Shaping a nanobody against a Selenomonadaceae ferredoxin

The nanobody covers a mixed surface on this ferredoxin from Selenomonadaceae: largely nonpolar loops, an acidic helix beside them, and strands bearing valine and tryptophan. All structures and binding changes described here are computed predictions, unconfirmed by measurement.

Target sequence: MREKGERVVLHIRTDLCVSCGMCAERLPAVFRIDRTARAAEIVRQPESIETDDALEAAEDCPVGAIIWVQAVPPD

Starting nanobody: QLQLVESGGGLVQAGGSMRLSCAASGSISGGAMGWHRQAPGKQRELVAAITRRGTYYDDSVKGRFTISRDNTKNTVYLQMNSLKVEDTAVYYCARRVYEGYYLLEYWGQGTQVTVSS

Predicted structure:
């Protein structure tokens, strides 16, 4: 539920990622392991019905590499 | 504020075993619990993690270390077997949980593990 006009987008801290693959197993429509970069990547942003699965994938990340960032810069 | 307290570290001979504990001051259901370690002059690295859906182990400890948790005691454990000198480090317990979209990270103070040959 978003009421403040701020938009957030899903982002992978590839510098933290350990390539465990759990996010891609949980939500392959959004996450994939890039074998060349040895890190997870986002194929596309999650749709509204995928929000809970994306949050669970983020909660299951062993290093906290899955984060949301503001799409609009402050000030 | 969630507090994490590690215990169980100390001196052990190579080939030996040791069990670390991490007691949390609140619920640890949801999110991730993990053990990290940092040897002198090296970057802190993830050793093992446990979530509702599974466990993760760094390749250097697979088959030797086991992470587990007891949600009724709000405690996470790291059983370390077949210890090697290169396992010597300060071991930190960490909890990662989201409040909305904000990642909250909590760290313990660390416990020293020293493996002698």
């Amino acid at each position: 539920m978003r009421e403040k006009g701020e938009r957030v987008v899903l982002h992978i801290r590839t510098d933290l990622c350990v390539s465990c693959g759990m996010c891609a197993e949980r939500l392959p429509a959004v996450f994939r392991i890039d074998r060349t970069a040895r890190a997870a990547e986002i194929v596309r942003q999650p749709e509204s019905i995928e929000t809970d699965d994306a949050l669970e994938a983020a909660e299951d990340c062993p290093v906290g590499a899955i984060i949301w960032v503001q799409a609009v810069p402050p000030d | 504020q969630l507090q994490l307290v590690e215990s169980g570290g100390g001196l052990v001979q190579a080939g030996g075993s040791m069990r670390l504990s991490c007691a949390a001051s609140g619920s640890i259901s949801g999110g991730a619990m993990g053990w990290h370690r940092q040897a002198p002059g090296k970057q802190r690295e993830l050793v093992a993690a446990i979530t509702r859906r599974g466990t993760y182990y760094d390749d250097s400890v697979k088959g030797r270390f086991t992470i587990s948790r007891d949600n009724t005691k709000n405690t996470v454990y790291l059983q370390m077997n077949s210890l090697k000198v290169e396992d010597t480090a300060v071991y930190y317990c960490a909890r990662r949980v989201y409040e909305g979209y904000y990642l909250l990270e909590y760290w313990g103070q660390g416990t020293q593990v020293t493996v002698s040959s």

Each mutant is built on and compared with the parent sequence, meaning the best design so far. Mutations are always in the nanobody, and ferredoxin residues are marked as the target's.

Q: R96 in CDR3 hydrogen-bonds to the backbone of target P62 and V63, while L104 has no lasting contact. If we make R96H and L104F, do we lose predicted affinity?

A: No, it stays about the same, and the parent sequence is kept. H96 gives up those hydrogen bonds but rests against target V63 and G64, which may compensate. F104 also makes no lasting contact.

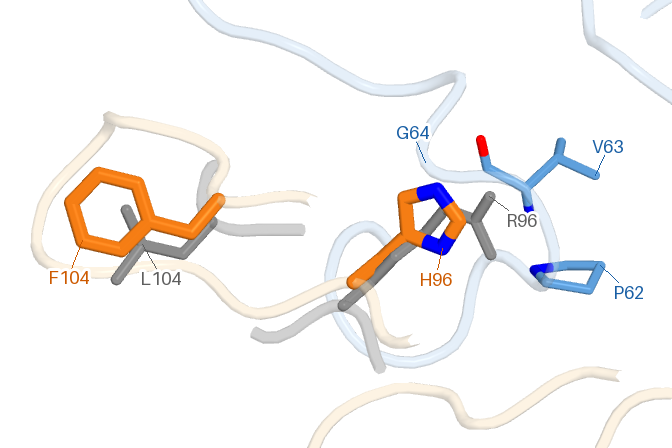
R96H and L104F with target P62, V63 and G64; old side chains are gray, new ones orange and target residues blue. Dashes in these pictures mark polar contacts in a single prediction; the discussion ignores those that don't recur across predictions.

Q: Y56 in CDR2 lies against target V18, C20 and P62, and G100 in CDR3 grazes target L55. Do Y56M and G100V make the nanobody less effective at binding?

A: Yes, it is predicted to be less effective. Both new residues meet the same partners as the old ones, so the contacts do not explain the loss.

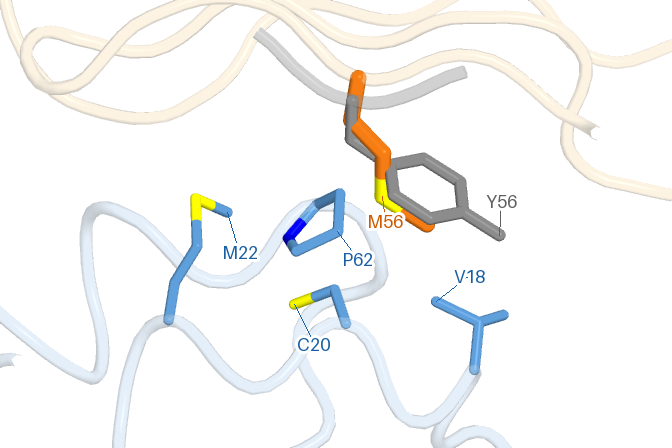
Y56M with target V18, C20, M22 and P62.

Q: Y56 covers that nonpolar loop patch, and L103 in CDR3 sits against target G64. Is it true that Y56I and L103E would leave binding unaffected?

A: No, predicted binding drops sharply. The mutant cannot be placed reliably on the target, so its contacts are unknown. Losing the flat ring or bringing a carboxylate toward an acidic target could each be costly.

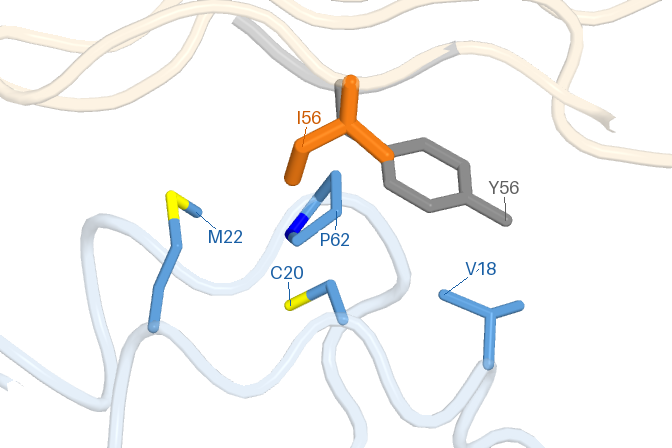
Y56I with target V18, C20, M22 and P62.

Q: A49 in CDR2 touches target P62, and R96 bonds to the backbone of the same loop. If we make A49I and R96Y, do we lose affinity?

A: Yes, predicted affinity falls steeply. No dependable model of the complex emerges. Two bulky replacements may crowd the loop, though neither can be blamed alone.

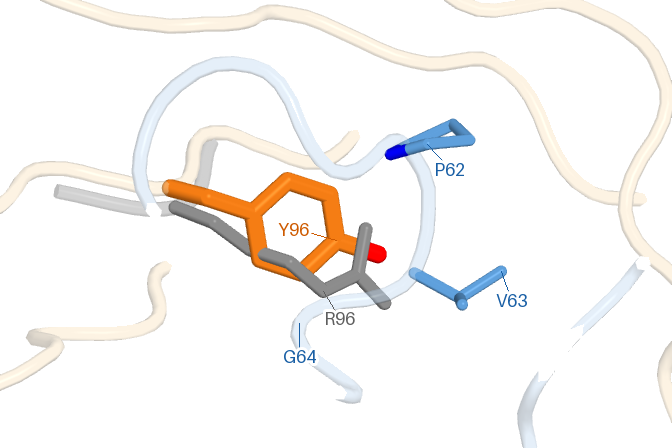
R96Y, with the mutant laid onto the parent's pose, beside target P62, V63 and G64.

Q: In CDR3, L103 contacts target G64 and E105 only brushes target V63. Do L103H and E105W render the nanobody less effective?

A: Yes, modelled binding is weaker. H103 keeps the contact and adds a hydrogen bond to the backbone of target I66, while W105 remains peripheral. R96 meanwhile moves its hydrogen bonds from target P62 and V63 to the backbone of target E59 and C61. The new bond may not repay the rearrangement around it.

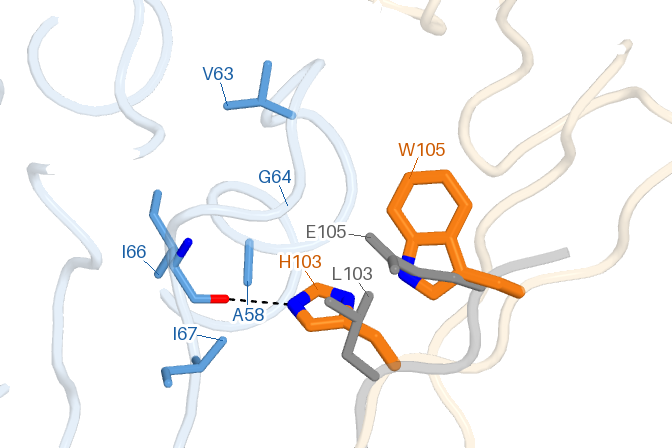
L103H and E105W with target A58, V63, G64, I66 and I67.

Q: A32 in CDR1 shares a backbone hydrogen bond with target E59, and the nanobody's T51 in CDR2 hydrogen-bonds to target D60. Would A32V and T51V leave binding unaffected?

A: No, predicted binding rises, and this mutant becomes the parent sequence. Both hydrogen bonds go, but V32 meets target P62, and V51 nestles against target M22, D60 and P62. Elsewhere, R52 gains a backbone hydrogen bond to target D60, and Y101 reaches target M1. Fuller nonpolar packing probably outweighs the lost bonds, with credit going to the pair.

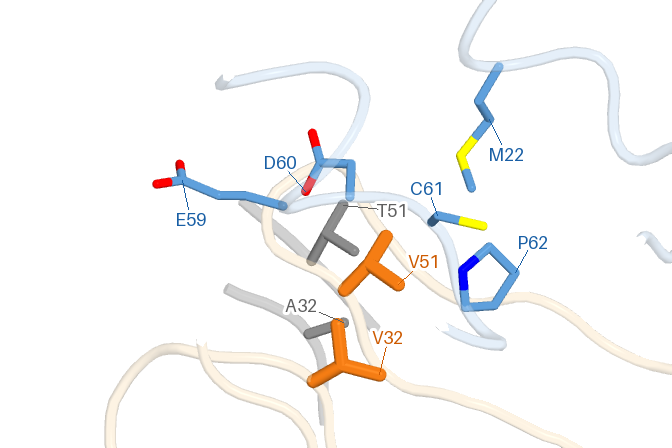
T51V and A32V with target M22, E59, D60, C61 and P62.

Q: R53 in CDR2 now forms a salt bridge with target E25 and touches target D60, while Y56 covers its usual patch. If we make R53F and Y56A, do we lose affinity?

A: Yes, the computed loss is large. F53 only skims target R26 and D60, A56 hardly reaches the loops, and V51 slips off target P62. Removing a charge pair and a broad ring together likely leaves CDR2 poorly supported.

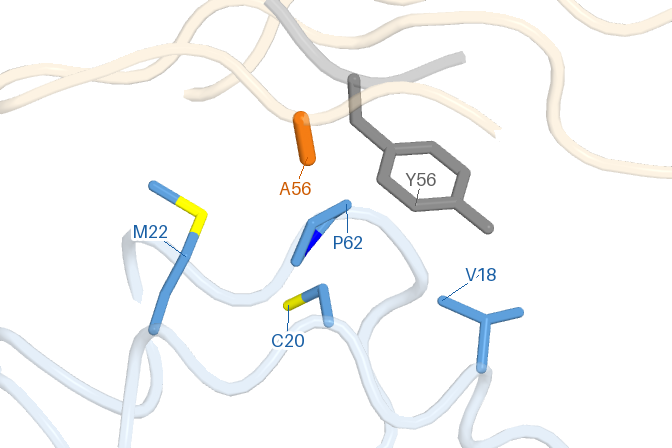
Y56A with target V18, C20, M22 and P62.

Q: V32 leans on target P62, and Y102 in CDR3 has no consistent partner. Do V32N and Y102A make the nanobody less effective?

A: No, it is predicted to be more effective, and both mutations join the parent sequence. N32 hydrogen-bonds to the backbone of target E59 and C61. Y101 gains contact with target T51, although V51 leaves target P62. The short amide seems well matched to exposed backbone, but Y102A may contribute indirectly.

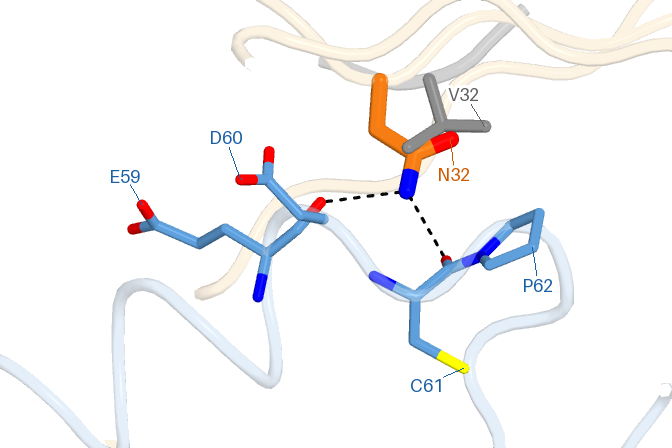
V32N with target E59, D60, C61 and P62.

Q: R52 in CDR2 forms salt bridges with target E56 and D60, near the like-charged target R26. Y56 still touches target V18, C20 and P62. Is it true that R52Y and Y56L would leave binding unaffected?

A: No, binding is expected to drop. Y52 keeps the backbone hydrogen bond to target D60 but cannot form salt bridges. L56 touches target M22 and P62, leaving target V18 and C20. Either loss may matter, and new contacts from V51 and R53 do not appear to compensate.

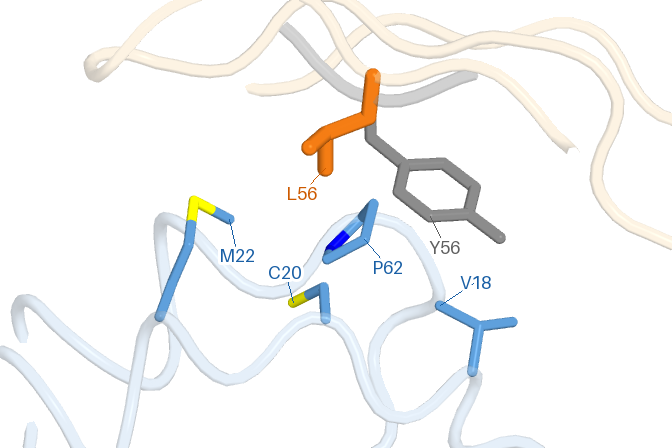
Y56L with target V18, C20, M22 and P62.

Q: Y101 in CDR3 rests on target V8, T51 and W68, while E105 grazes target V63. If we make Y101M and E105D, do we lose affinity?

A: Yes, predicted affinity falls a long way. M101 retains target V8 and W68 but misses target T51, D105 makes no lasting contact, and Y56 loses target C20. A flexible methionine may be a poor substitute for a ring beside tryptophan.

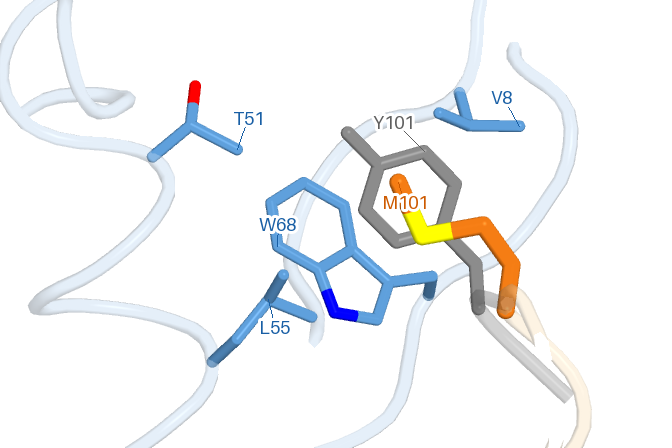
Y101M with target V8, T51, L55 and W68.

Q: N32 bonds to the backbone of target E59 and C61, and R96 to that of target P62 and V63. Do N32A and R96F render the nanobody less effective?

A: Yes, far less effective in the prediction. A32 touches target P62 and F96 lies on target V63 and G64, without those bonds, while Y56 loses target P62. H96 makes similar contacts to F96 at no evident cost, so the damage may reflect the missing asparagine, the larger nonpolar ring, or both.

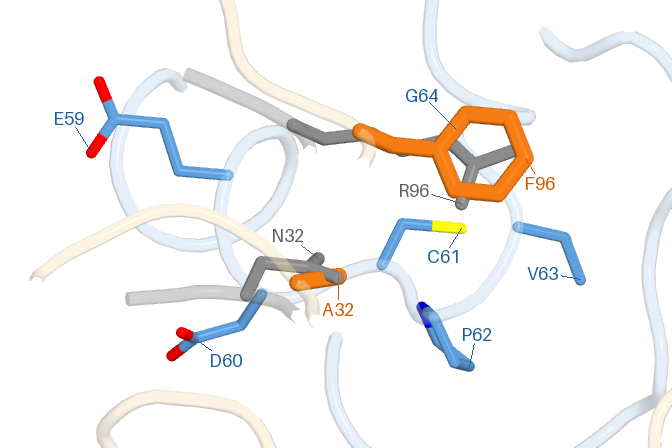
R96F and N32A with target E59, D60, C61, P62, V63 and G64.

Q: V51 contacts target M22 and D60, and R53 lies against target D60 near the positive target R26. Would V51T and R53N leave binding unaffected?

A: No, computed binding drops. Both new residues hydrogen-bond to target D60, yet the nanobody's T51 misses target M22, and R52 loses its backbone bond to target D60. Polar groups must shed water to pair up, so these bonds may be worth less than what they displace.

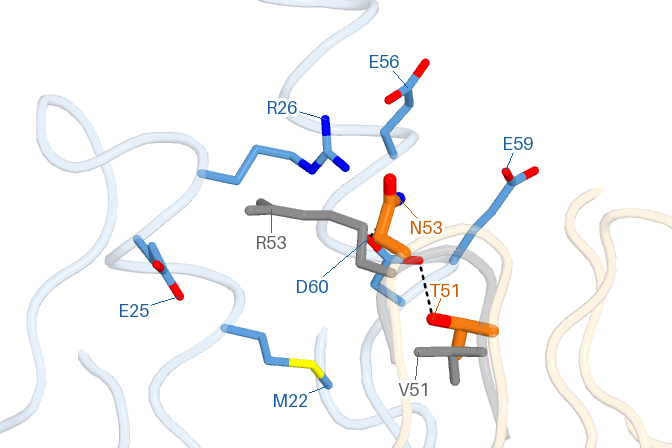
R53N and V51T with target M22, E25, R26, E56, E59 and D60.

Q: R96 holds the backbone of target P62 and V63, and G100 brushes target L55. If we make R96S and G100D, do we lose affinity?

A: Yes, predicted affinity falls. S96 scarcely reaches target P62, and D100 finds no stable partner. R53 gains a salt bridge with target E56, but Y56 loses target V18 and P62. Serine may be too small to support the loop, and aspartate may be unwelcome near an acidic surface.

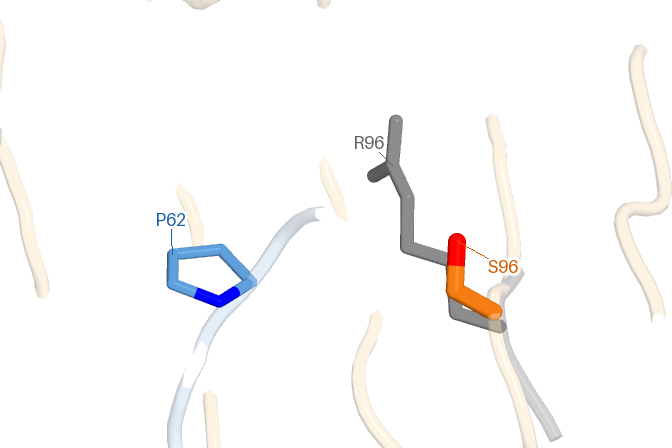
R96S, with the parent laid onto the mutant's pose, beside target P62.

Q: R53 sits by target D60 and R26, and L103 against target G64. Do R53Y and L103F make the nanobody less effective?

A: Yes, modelled binding is much weaker. Y53 rests on target R26 and leaves target D60, F103 stays on target G64, and Y101 loses target T51. Losing positive charge near the acidic helix may hurt, but these modest shifts do not fully explain so large a drop.

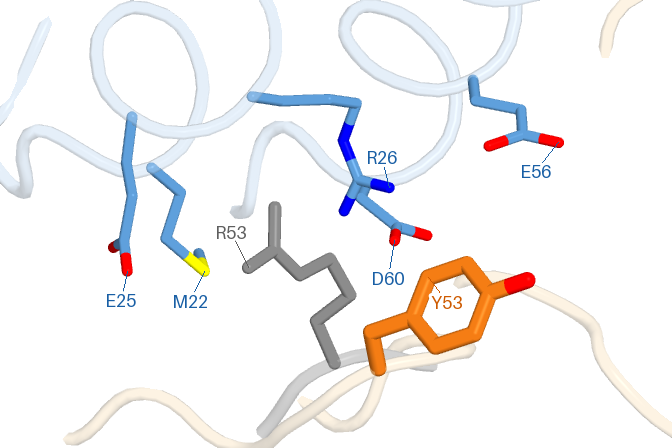
R53Y with target M22, E25, R26, E56 and D60.

Q: N32 bonds to the backbone of target E59 and C61, and Y101 covers target V8, T51 and W68. Is it true that N32S and Y101G would leave binding unaffected?

A: No, predicted binding drops greatly. S32 makes only glancing contacts, and G101 just grazes target W68. R52 also loses its backbone bond to target D60, and Y56 leaves target P62. Shrinking both residues probably loosens the wider interface.

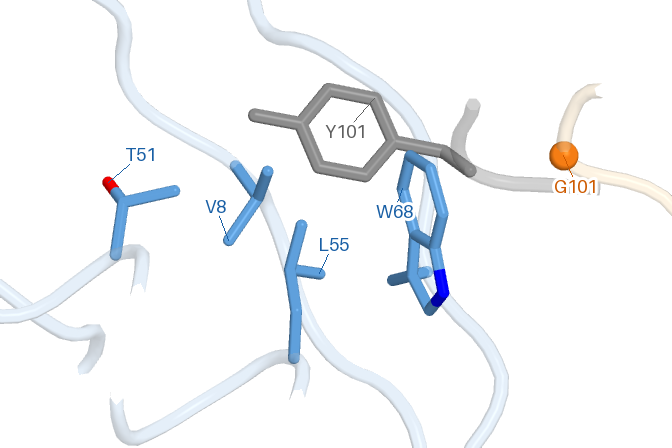
Y101G with target V8, T51, L55 and W68.

Q: R53 touches target D60, and Y101 lies on target V8, T51 and W68. If we make R53W and Y101R, do we lose affinity?

A: Yes, it is predicted to fall. W53 settles against target M22 and R26. R101 touches target W68 and Q70 and hydrogen-bonds to the backbone of target V69, but leaves target V8 and T51. The new contacts seem only a partial replacement for the old.

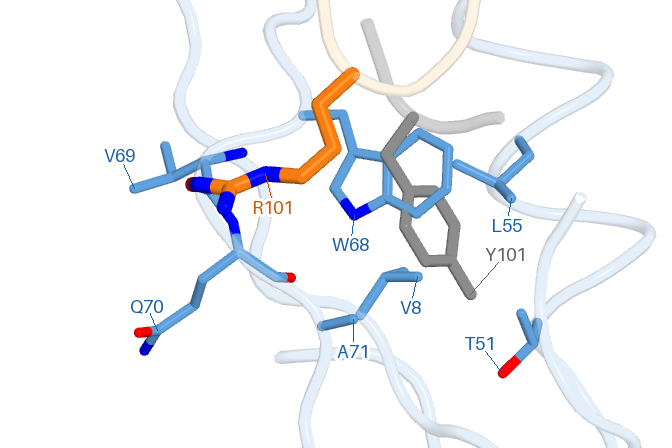
Y101R with target V8, T51, L55, W68, V69, Q70 and A71.

The best design overall carries A32N, T51V and Y102A relative to the start. It is predicted to bind far better than the starting nanobody, with moderate confidence in the modelled interface.

Final nanobody: QLQLVESGGGLVQAGGSMRLSCAASGSISGGNMGWHRQAPGKQRELVAAIVRRGTYYDDSVKGRFTISRDNTKNTVYLQMNSLKVEDTAVYYCARRVYEGYALLEYWGQGTQVTVSS

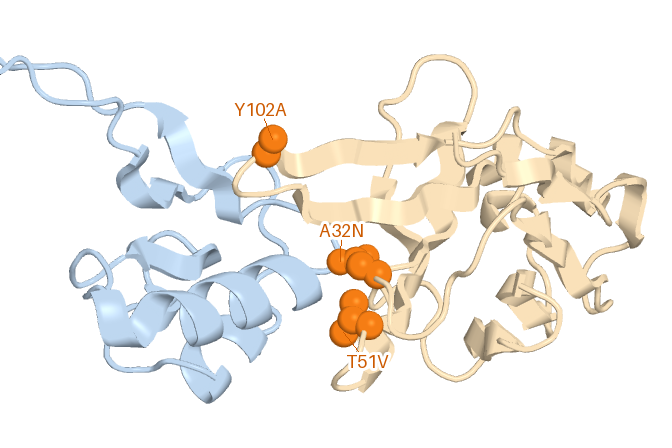
The final complex, with the target pale blue, the nanobody pale orange and side chains that differ from the start as orange spheres.

The predictions favor a binder that surrounds target residues E59 to G64 with both backbone hydrogen bonds and nonpolar packing. On the nanobody, that means an asparagine at 32, a compact nonpolar valine at 51, and support from L46, A49 and L103. Arginine suits position 96, where histidine also appears tolerated. Arginines at 52 and 53 are favored beside the acidic helix, despite the nearby target R26.

Tyrosines cover the flanks: Y56 on target V18, C20 and P62, and Y101 on target V8, T51 and W68. Y98 contacts target A58, E59 and W68 and bonds to the backbone of target I66, though no mutant tests it.

The predictions discourage replacing Y56 or Y101 with nonaromatic residues, removing the CDR2 arginines, putting phenylalanine, tyrosine or serine at 96, and trading established packing for an extra hydrogen bond. Because every mutant pairs two mutations, each preference at a single position remains an inference.